Biochemist: The target is a bacterial repeat protein of the TIGR04076 family.

Target sequence: MKKKNVTIILRERRGACACHRGHQVGDRFDYASERGKLCPLAMHVAFPYIDIIRYGGEAPRVRDGRILFSCPDPDVLNIFELVPEEQPDDQE

Starting nanobody, numbered sequentially along the chain: QVQLVESGGGLVQSGDSLRLSCTASGRTSGINIMGWYRQAPGKRRELVADISSEGNPFYADSVKGRFTISRDNTKDTVYLQMNSLKPEDTAVYYCNARDNKKYLQYWGKGTQVTVSS

The predicted pose of the binder on its target:
């Protein structure tokens, strides 16, 4: 298979309120095996970017070489990074 | 291929400092992010800090204010200065390097840091 896996890393919380899912800065999620553990709202935002990466599309550069997105909760504003995996995700 | 070699781990007491270093060798020209993760027994590997080739650092909340990451691009080396160490900092620390244009990620073998109370 040619699809890549993606690791999702919570890098920063910019909002004043704690994440209701309890996500902490530094948490990581393996998309192929752990996508159900990520907040559904964050996953909804992440999916188009993850799909581009998994099918070998050019990942959007959002800041300083890092692929970033934010959760949509305006009080929380978790900032996540997407880290593409080296190996095909059929190993997951 | 890129190989990462960590050094600087050890056994220290609570309140002590350690400095980790990691040198990348091989095809390093595309590496744009270097950093450190850690994994305690029975726990998941977690991001500690990373730093871009432009020198912009990021820190997990648990280490912010105590740890400082820096990078020497001429030596392809990243450093982690760990001050005010606590027993909960005990873990194997792994160097990580990324080439996000080629979707490549490299890991070191890890260096043990143990902080006794």
């Amino acid at each position: 298979m040619k699809k890549k896996n993606v690791t999702i890393i919570l890098r920063e919380r910019r909002g004043a309120c704690a994440c209701h899912r309890g996500h902490q800065v530094g948490d990581r999620f393996d998309y192929a095996s752990e996508r159900g553990k990520l907040c559904p709202l964050a996953m909804h935002v992440a999916f188009p970017y993850i799909d581009i990466i998994r099918y070998g599309g050019e990942a959007p550069r959002v800041r300083d070489g890092r692929i970033l997105f934010s959760c949509p909760d305006p009080d929380v504003l978790n900032i996540f990074e997407l880290v593409p995996e080296e190996q095909p995700d059929d190993q997951e | 291929q890129v190989q990462l070699v960590e050094s600087g781990g050890g056994l220290v007491q609570s309140g002590d400092s350690l400095r980790l270093s990691c040198t990348a060798s091989g095809r390093t020209s595309g590496i744009n992010i270097m950093g450190w993760y850690r994994q305690a027994p029975g726990k998941r590997r977690e991001l500690v800090a990373d730093i871009s080739s432009e020198g912009n650092p990021f820190y997990a909340d648990s280490v912010k204010g105590r740890f400082t990451i820096s990078r020497d691009n001429t030596k392809d080396t990243v450093y982690l200065q760990m001050n005010s160490l606590k027993p909960e900092d005990t873990a194997v620390y792994y160097c990580n390097a990324r080439d996000n244009k080629k979707y490549l990620q490299y890991w070191g073998k890890g260096t043990q840091v143990t902080v006794s109370s």

All structures and binding outcomes here are computational predictions, with no experimental measurement behind them.

The first step puts phenylalanine in place of Tyr59, in the nanobody's CDR2. What does that tyrosine touch?

Structural biologist: The starting design has no reliable placement on the target, so no partner can be named. Computed binding is essentially unchanged. Losing the hydroxyl leaves the placement just as uncertain, and the start remains the incumbent, the design to beat.

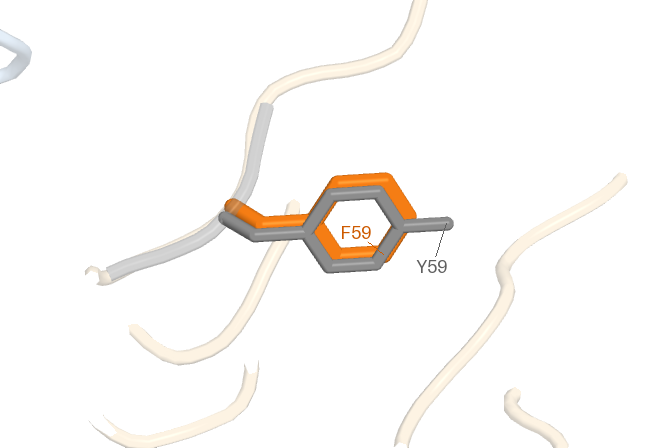
Phenylalanine in place of Tyr59, with the old side chain gray and the new one orange; target residues, blue in these close-ups, are too distant to appear. Dashes in these pictures mark polar contacts in a single prediction; the text goes by what most predictions agree on, which may be fewer bonds.

Biochemist: What about tyrosine in place of Asn32 in CDR1, histidine in place of Ser52 in CDR2, and valine in place of Tyr103 in CDR3?

Structural biologist: Their original contacts are unknown too. Computed binding goes down, so the trio is dropped. Two sites gain a ring and one loses it, but with the docking unresolved, none can be blamed.

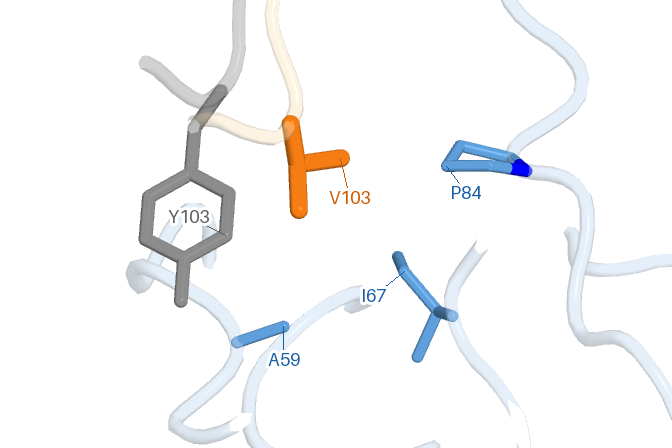
Valine in place of Tyr103, with target Ala59, Ile67 and Pro84, the old binder laid onto the new pose.

Biochemist: And asparagine in place of Arg98, in CDR3?

Structural biologist: The arginine has no assignable partner. The score holds about level, and the incumbent stays. Trading the positive charge for a neutral amide still yields no trustworthy complex.

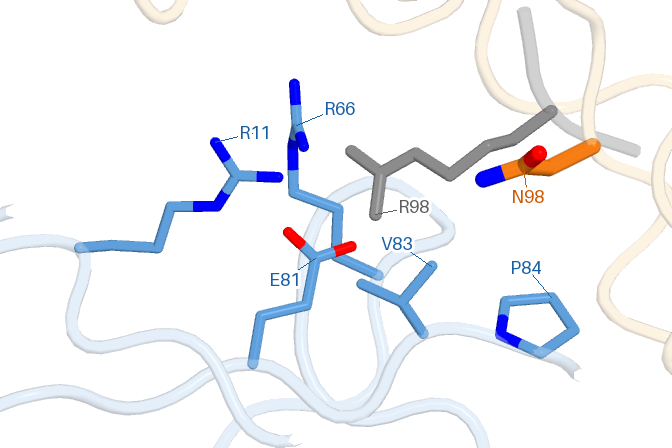
Asparagine in place of Arg98, with target Arg11, Arg66, Glu81 and Val83.

Biochemist: Suppose we have tyrosine in place of Glu54 in CDR2, with glutamine in place of Asn100 and lysine in place of Tyr103 in CDR3?

Structural biologist: What those residues touch is unsettled. The variant is inferior by the score and is discarded. It gains positive charge and shifts bulk between loops, but offers no dependable contacts to explain the decline.

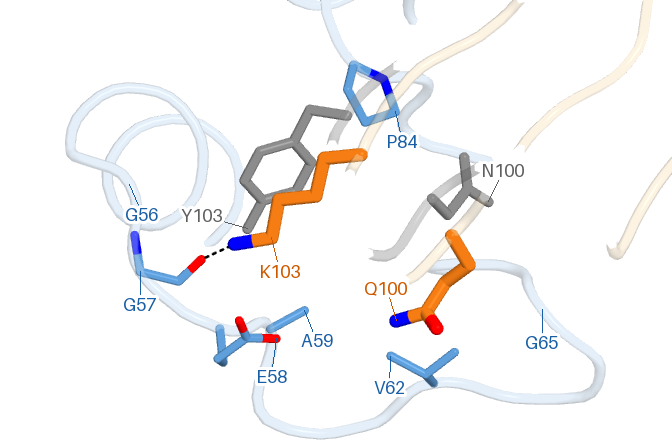
Lysine in place of Tyr103 and glutamine in place of Asn100, with target Gly56, Gly57, Ala59, Val62 and Gly65.

Biochemist: How about glutamate in place of Phe58 in CDR2, plus tyrosine in place of Asn100?

Structural biologist: Neither original has a known partner. Computed binding goes down, and both mutations are left behind. Swapping a hydrophobic ring for an acid could cost packing, but the docking stays uncertain and either change could be responsible.

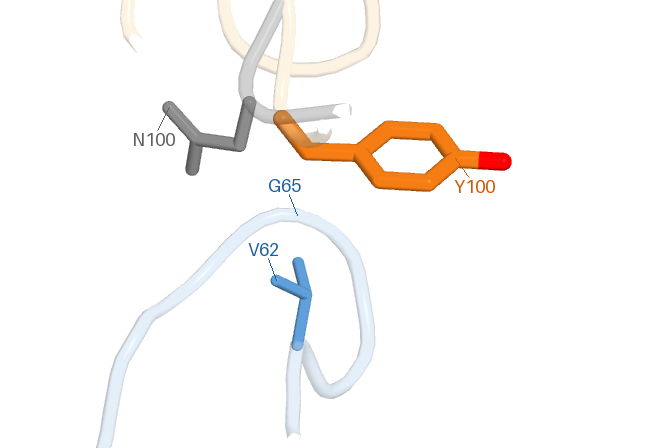
Tyrosine in place of Asn100, with target Val62 and Gly65, the old binder laid onto the new pose.

Biochemist: What does histidine in place of Tyr59 do?

Structural biologist: The tyrosine's surroundings remain undefined. Computed binding hardly moves, and the incumbent stands. The smaller, polar ring settles the complex no more than phenylalanine does, suggesting that ring chemistry matters little here.

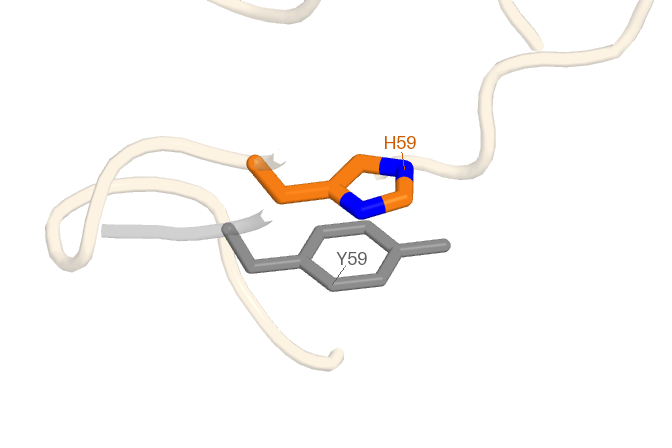
Histidine in place of Tyr59, with no target residue near enough to draw.

Biochemist: Take lysine in place of Asp50 in CDR2, aspartate in place of Phe58, and tyrosine in place of Arg98.

Structural biologist: None has established contacts. By the score this combination is inferior, so it is set aside. A charge is reversed, another added and another removed, and without credible geometry their effects cannot be separated.

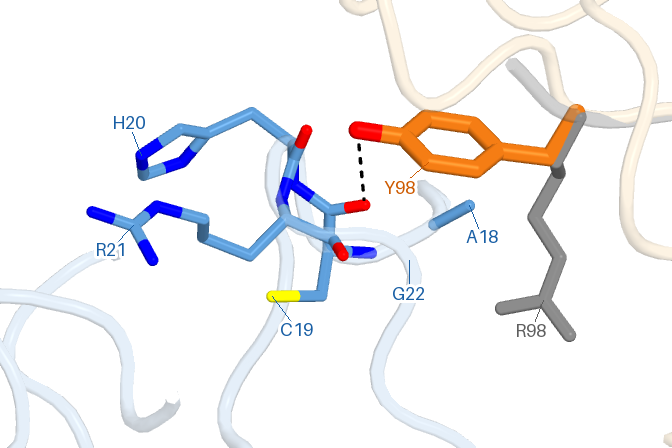
Tyrosine in place of Arg98, with target Ala18 through Gly22, the old binder laid onto the new pose.

Biochemist: And arginine in place of Ser52, alone?

Structural biologist: I cannot place the serine against the target. Computed binding goes down, and serine stays. The variant is also poorly located, but this loss belongs to one mutation; perhaps the site lacks room for a long side chain.

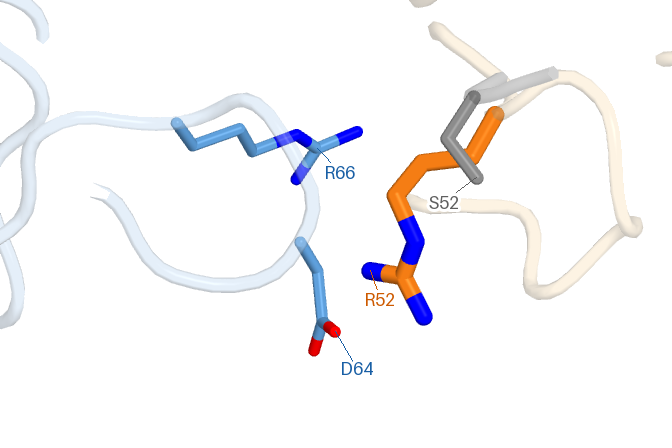
Arginine in place of Ser52, with target Asp64 and Arg66.

Biochemist: What happens with tryptophan in place of Phe58 and aspartate in place of Arg98?

Structural biologist: Both begin without defined partners. The pair is inferior by the score and is not kept. No convincing pose emerges to distinguish the larger ring's effect from the charge reversal's.

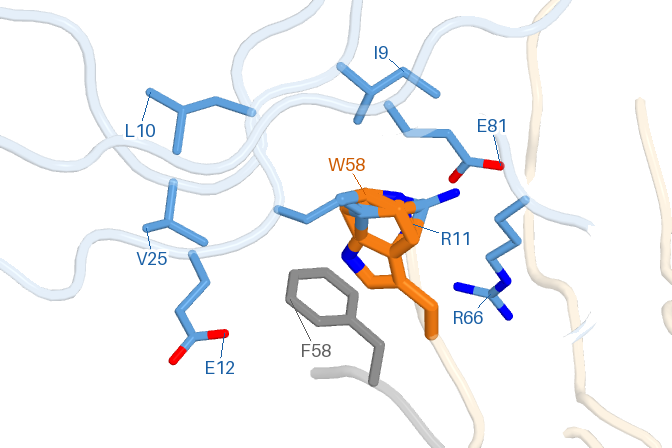
Tryptophan in place of Phe58, with target Ile9, Arg11, Val25 and Arg66.

Biochemist: Consider tyrosine in place of Ser52, with tyrosine in place of Lys101 and valine in place of Tyr103 in CDR3.

Structural biologist: Their starting contacts are unresolved. Down goes computed binding, leaving the incumbent intact. This repeats an earlier pattern, enlarging position 52 while removing the ring at 103, but no reliable structure shows which matters.

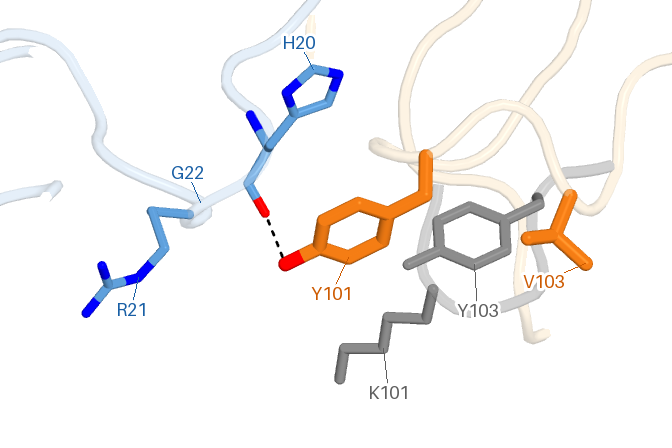
Valine in place of Tyr103 and tyrosine in place of Lys101, with target His20, Arg21 and Gly22, the old binder laid onto the new pose.

Biochemist: What of glutamate in place of Asp50, tyrosine in place of Ser52, and asparagine in place of Gln105 in CDR3?

Structural biologist: Again I have no partners to name. This variant is inferior by the score and is dropped. Its docking is doubtful, though every design enlarging Ser52 has lost ground, which fits a cramped site.

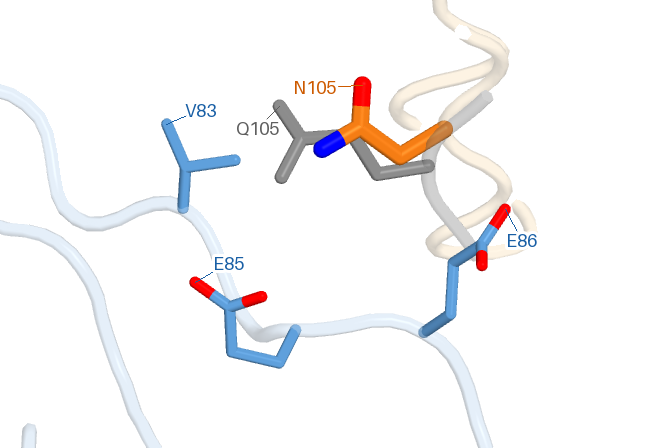
Asparagine in place of Gln105, with target Val83, Glu85 and Glu86.

Biochemist: And aspartate in place of Arg98 by itself?

Structural biologist: The arginine's contacts are still undetermined. Computed binding goes down, so arginine is retained. There is no firm pose, but since neutral asparagine is tolerated, the negative charge may be the trouble. It could also account for the loss alongside Trp58.

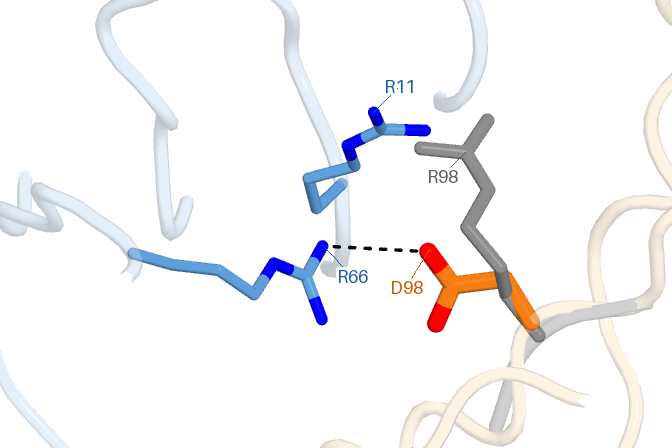
Aspartate in place of Arg98, with target Arg11 and Arg66, the old binder laid onto the new pose.

Biochemist: What about serine in place of Glu54?

Structural biologist: The glutamate has no identifiable partner. Computed binding goes up, and this becomes the incumbent. The nanobody now has a credible placement, with Ser54 hydrogen bonding to Asp64 in a target loop. Glutamate would probably repel that acid, whereas a small hydroxyl can donate a bond to it. Tyrosine also removes the charge, but it is much bulkier and comes with other mutations in its step, so that loss is hard to interpret.

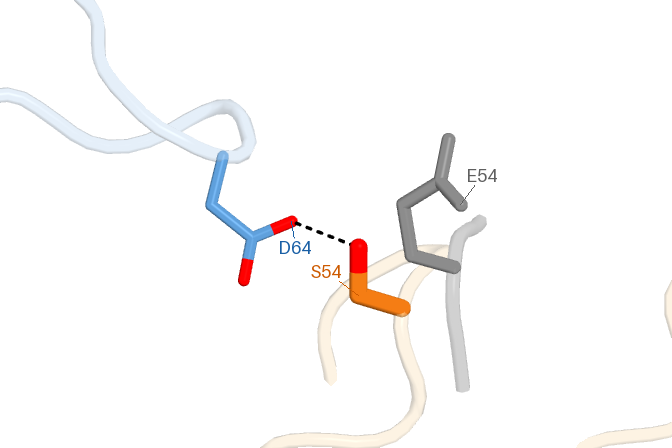
Serine in place of Glu54, with target Asp64.

Biochemist: On that background, how do isoleucine in place of Phe58 and leucine in place of Tyr59 fare?

Structural biologist: Phe58 rests against the target's Arg11 and Arg66, while Tyr59 only grazes its Arg11 and Val25. The pair is superior by the score and joins Ser54 in the incumbent.

Ile58 keeps both packing contacts and adds a backbone hydrogen bond to target Arg11, which Leu59 merely brushes. The nanobody's Asp50 gains a backbone hydrogen bond to target Arg66, and its Ser52 nestles against target Asp64, although its Arg44 approaches the like charge of target Arg28. Slimmer side chains may let CDR2 sit closer while still covering the arginines' hydrocarbon stems. Neither mutation can take sole credit.

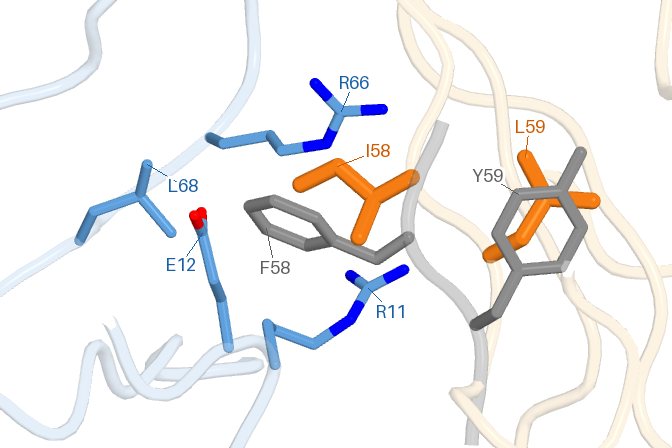
Isoleucine in place of Phe58 and leucine in place of Tyr59, with target Arg11, Glu12, Arg66 and Leu68.

Biochemist: What does asparagine in place of Gln105 do alone?

Structural biologist: Gln105 hydrogen bonds to the target's Glu85. Computed binding stays about the same, so the incumbent keeps glutamine. The shorter amide loses that bond and only skims target Pro84 and Glu85, suggesting the bond contributes little.

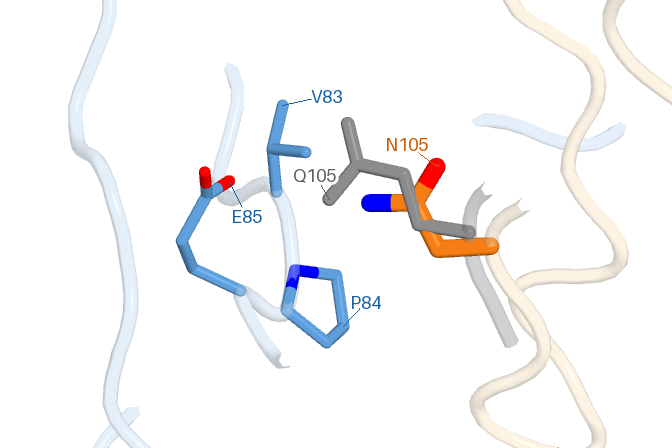
Asparagine in place of Gln105, with target Val83, Pro84 and Glu85.

Biochemist: Then tryptophan in place of Ile33 in CDR1, glutamine in place of Ile51 in CDR2, and lysine in place of Leu104 in CDR3?

Structural biologist: Ile33 lies against the target's Gly65 and Arg66. Ile51 has only marginal contact with that arginine, as Leu104 does with target Glu86. Computed binding goes down sharply, and all three are rejected. The complex loses its defined arrangement. Tryptophan may crowd the target loop, or polar replacements may disturb the nanobody's own packing, since position 51 usually faces inward. This step cannot distinguish those causes.

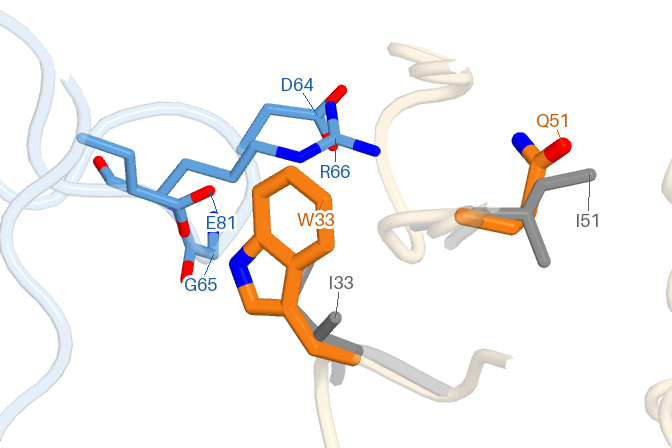
Tryptophan in place of Ile33 and glutamine in place of Ile51, with target Asp64, Gly65, Arg66 and Glu81, the variant laid onto the earlier design's pose.

Biochemist: And methionine in place of Ile58, with arginine in place of Lys102 and asparagine in place of Gln105 in CDR3?

Structural biologist: Ile58 packs against target Arg11 and Arg66, with its backbone bond to Arg11. Lys102 has no consistent target contact, and Gln105 bonds to target Glu85. The variant is superior by the score and becomes the incumbent.

Met58 preserves isoleucine's contacts, and Arg102 finds no lasting partner either. Asn105 now hydrogen bonds to the backbone of target Pro84 and Glu85 and leans on Glu85. In the nanobody's framework, Tyr37 packs against and hydrogen bonds to target Glu86, and Trp107 bonds to that glutamate's backbone, while Leu47 loses contact with target Ile9. A closer fit along the target's tail could explain the gain. Asn105 alone makes no difference, so the benefit presumably needs one or both companion mutations.

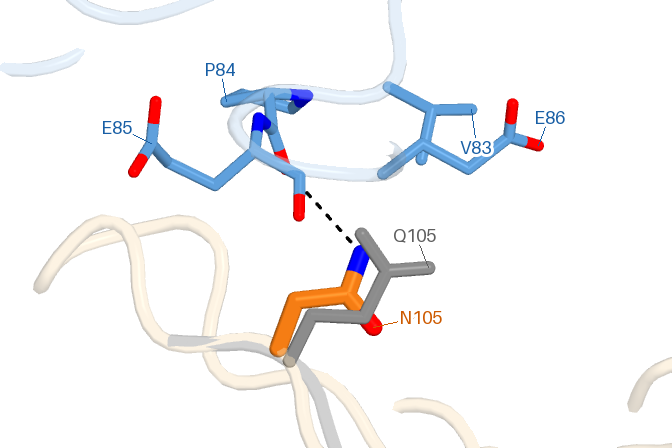
Asparagine in place of Gln105, with target Val83, Pro84, Glu85 and Glu86.

Biochemist: Which design comes out best overall?

Structural biologist: That one, carrying Ser54, Met58, Leu59, Arg102 and Asn105. It is far superior to the start by the score, and its interface is predicted with confidence.

Final nanobody: QVQLVESGGGLVQSGDSLRLSCTASGRTSGINIMGWYRQAPGKRRELVADISSSGNPMLADSVKGRFTISRDNTKDTVYLQMNSLKPEDTAVYYCNARDNKRYLNYWGKGTQVTVSS

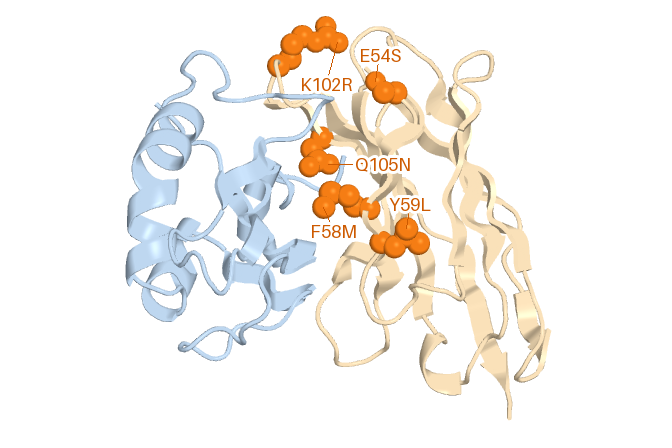
The whole final complex, target pale blue and binder pale orange, with side chains that differ from the start as orange spheres.

Biochemist: So what does this target want from a binder?

Structural biologist: The predictions favor small polar side chains around the target's Asp64, which takes hydrogen bonds from the nanobody's Ser52, Ser54 and Asn56. Position 54 has the clearest single-mutation evidence. The target's Arg11 and Arg66 suit an acid at binder position 50, forming salt bridges to both, and an aliphatic side chain at 58. The nanobody's Ile33 covers target Gly65 and Arg66, while its Asn32 and Asn100 bond to that glycine's backbone.

In CDR3, Arg98 pairs with target Glu81, despite lying near target Arg11. The aromatic Tyr103 packs among target Lys4, Ile53, Gly56, Ala59 and Pro84, and bonds to the backbone of target Gly57 and Ala59. The framework's Arg44 forms a salt bridge with target Glu34, and the target's Pro84 to Glu86 stretch takes hydrogen bonds from binder Asn105, Tyr37 and Trp107. Most of these roles are inferred from the modelled contacts alone.

The predictions disfavor glutamate at binder position 54, aspartate at 98 and large side chains at 52. More tentatively, because these changes only come in combinations, they argue against acids at 58, removing Tyr103, and pairing extra bulk at 33 with polar residues at 51 and 104.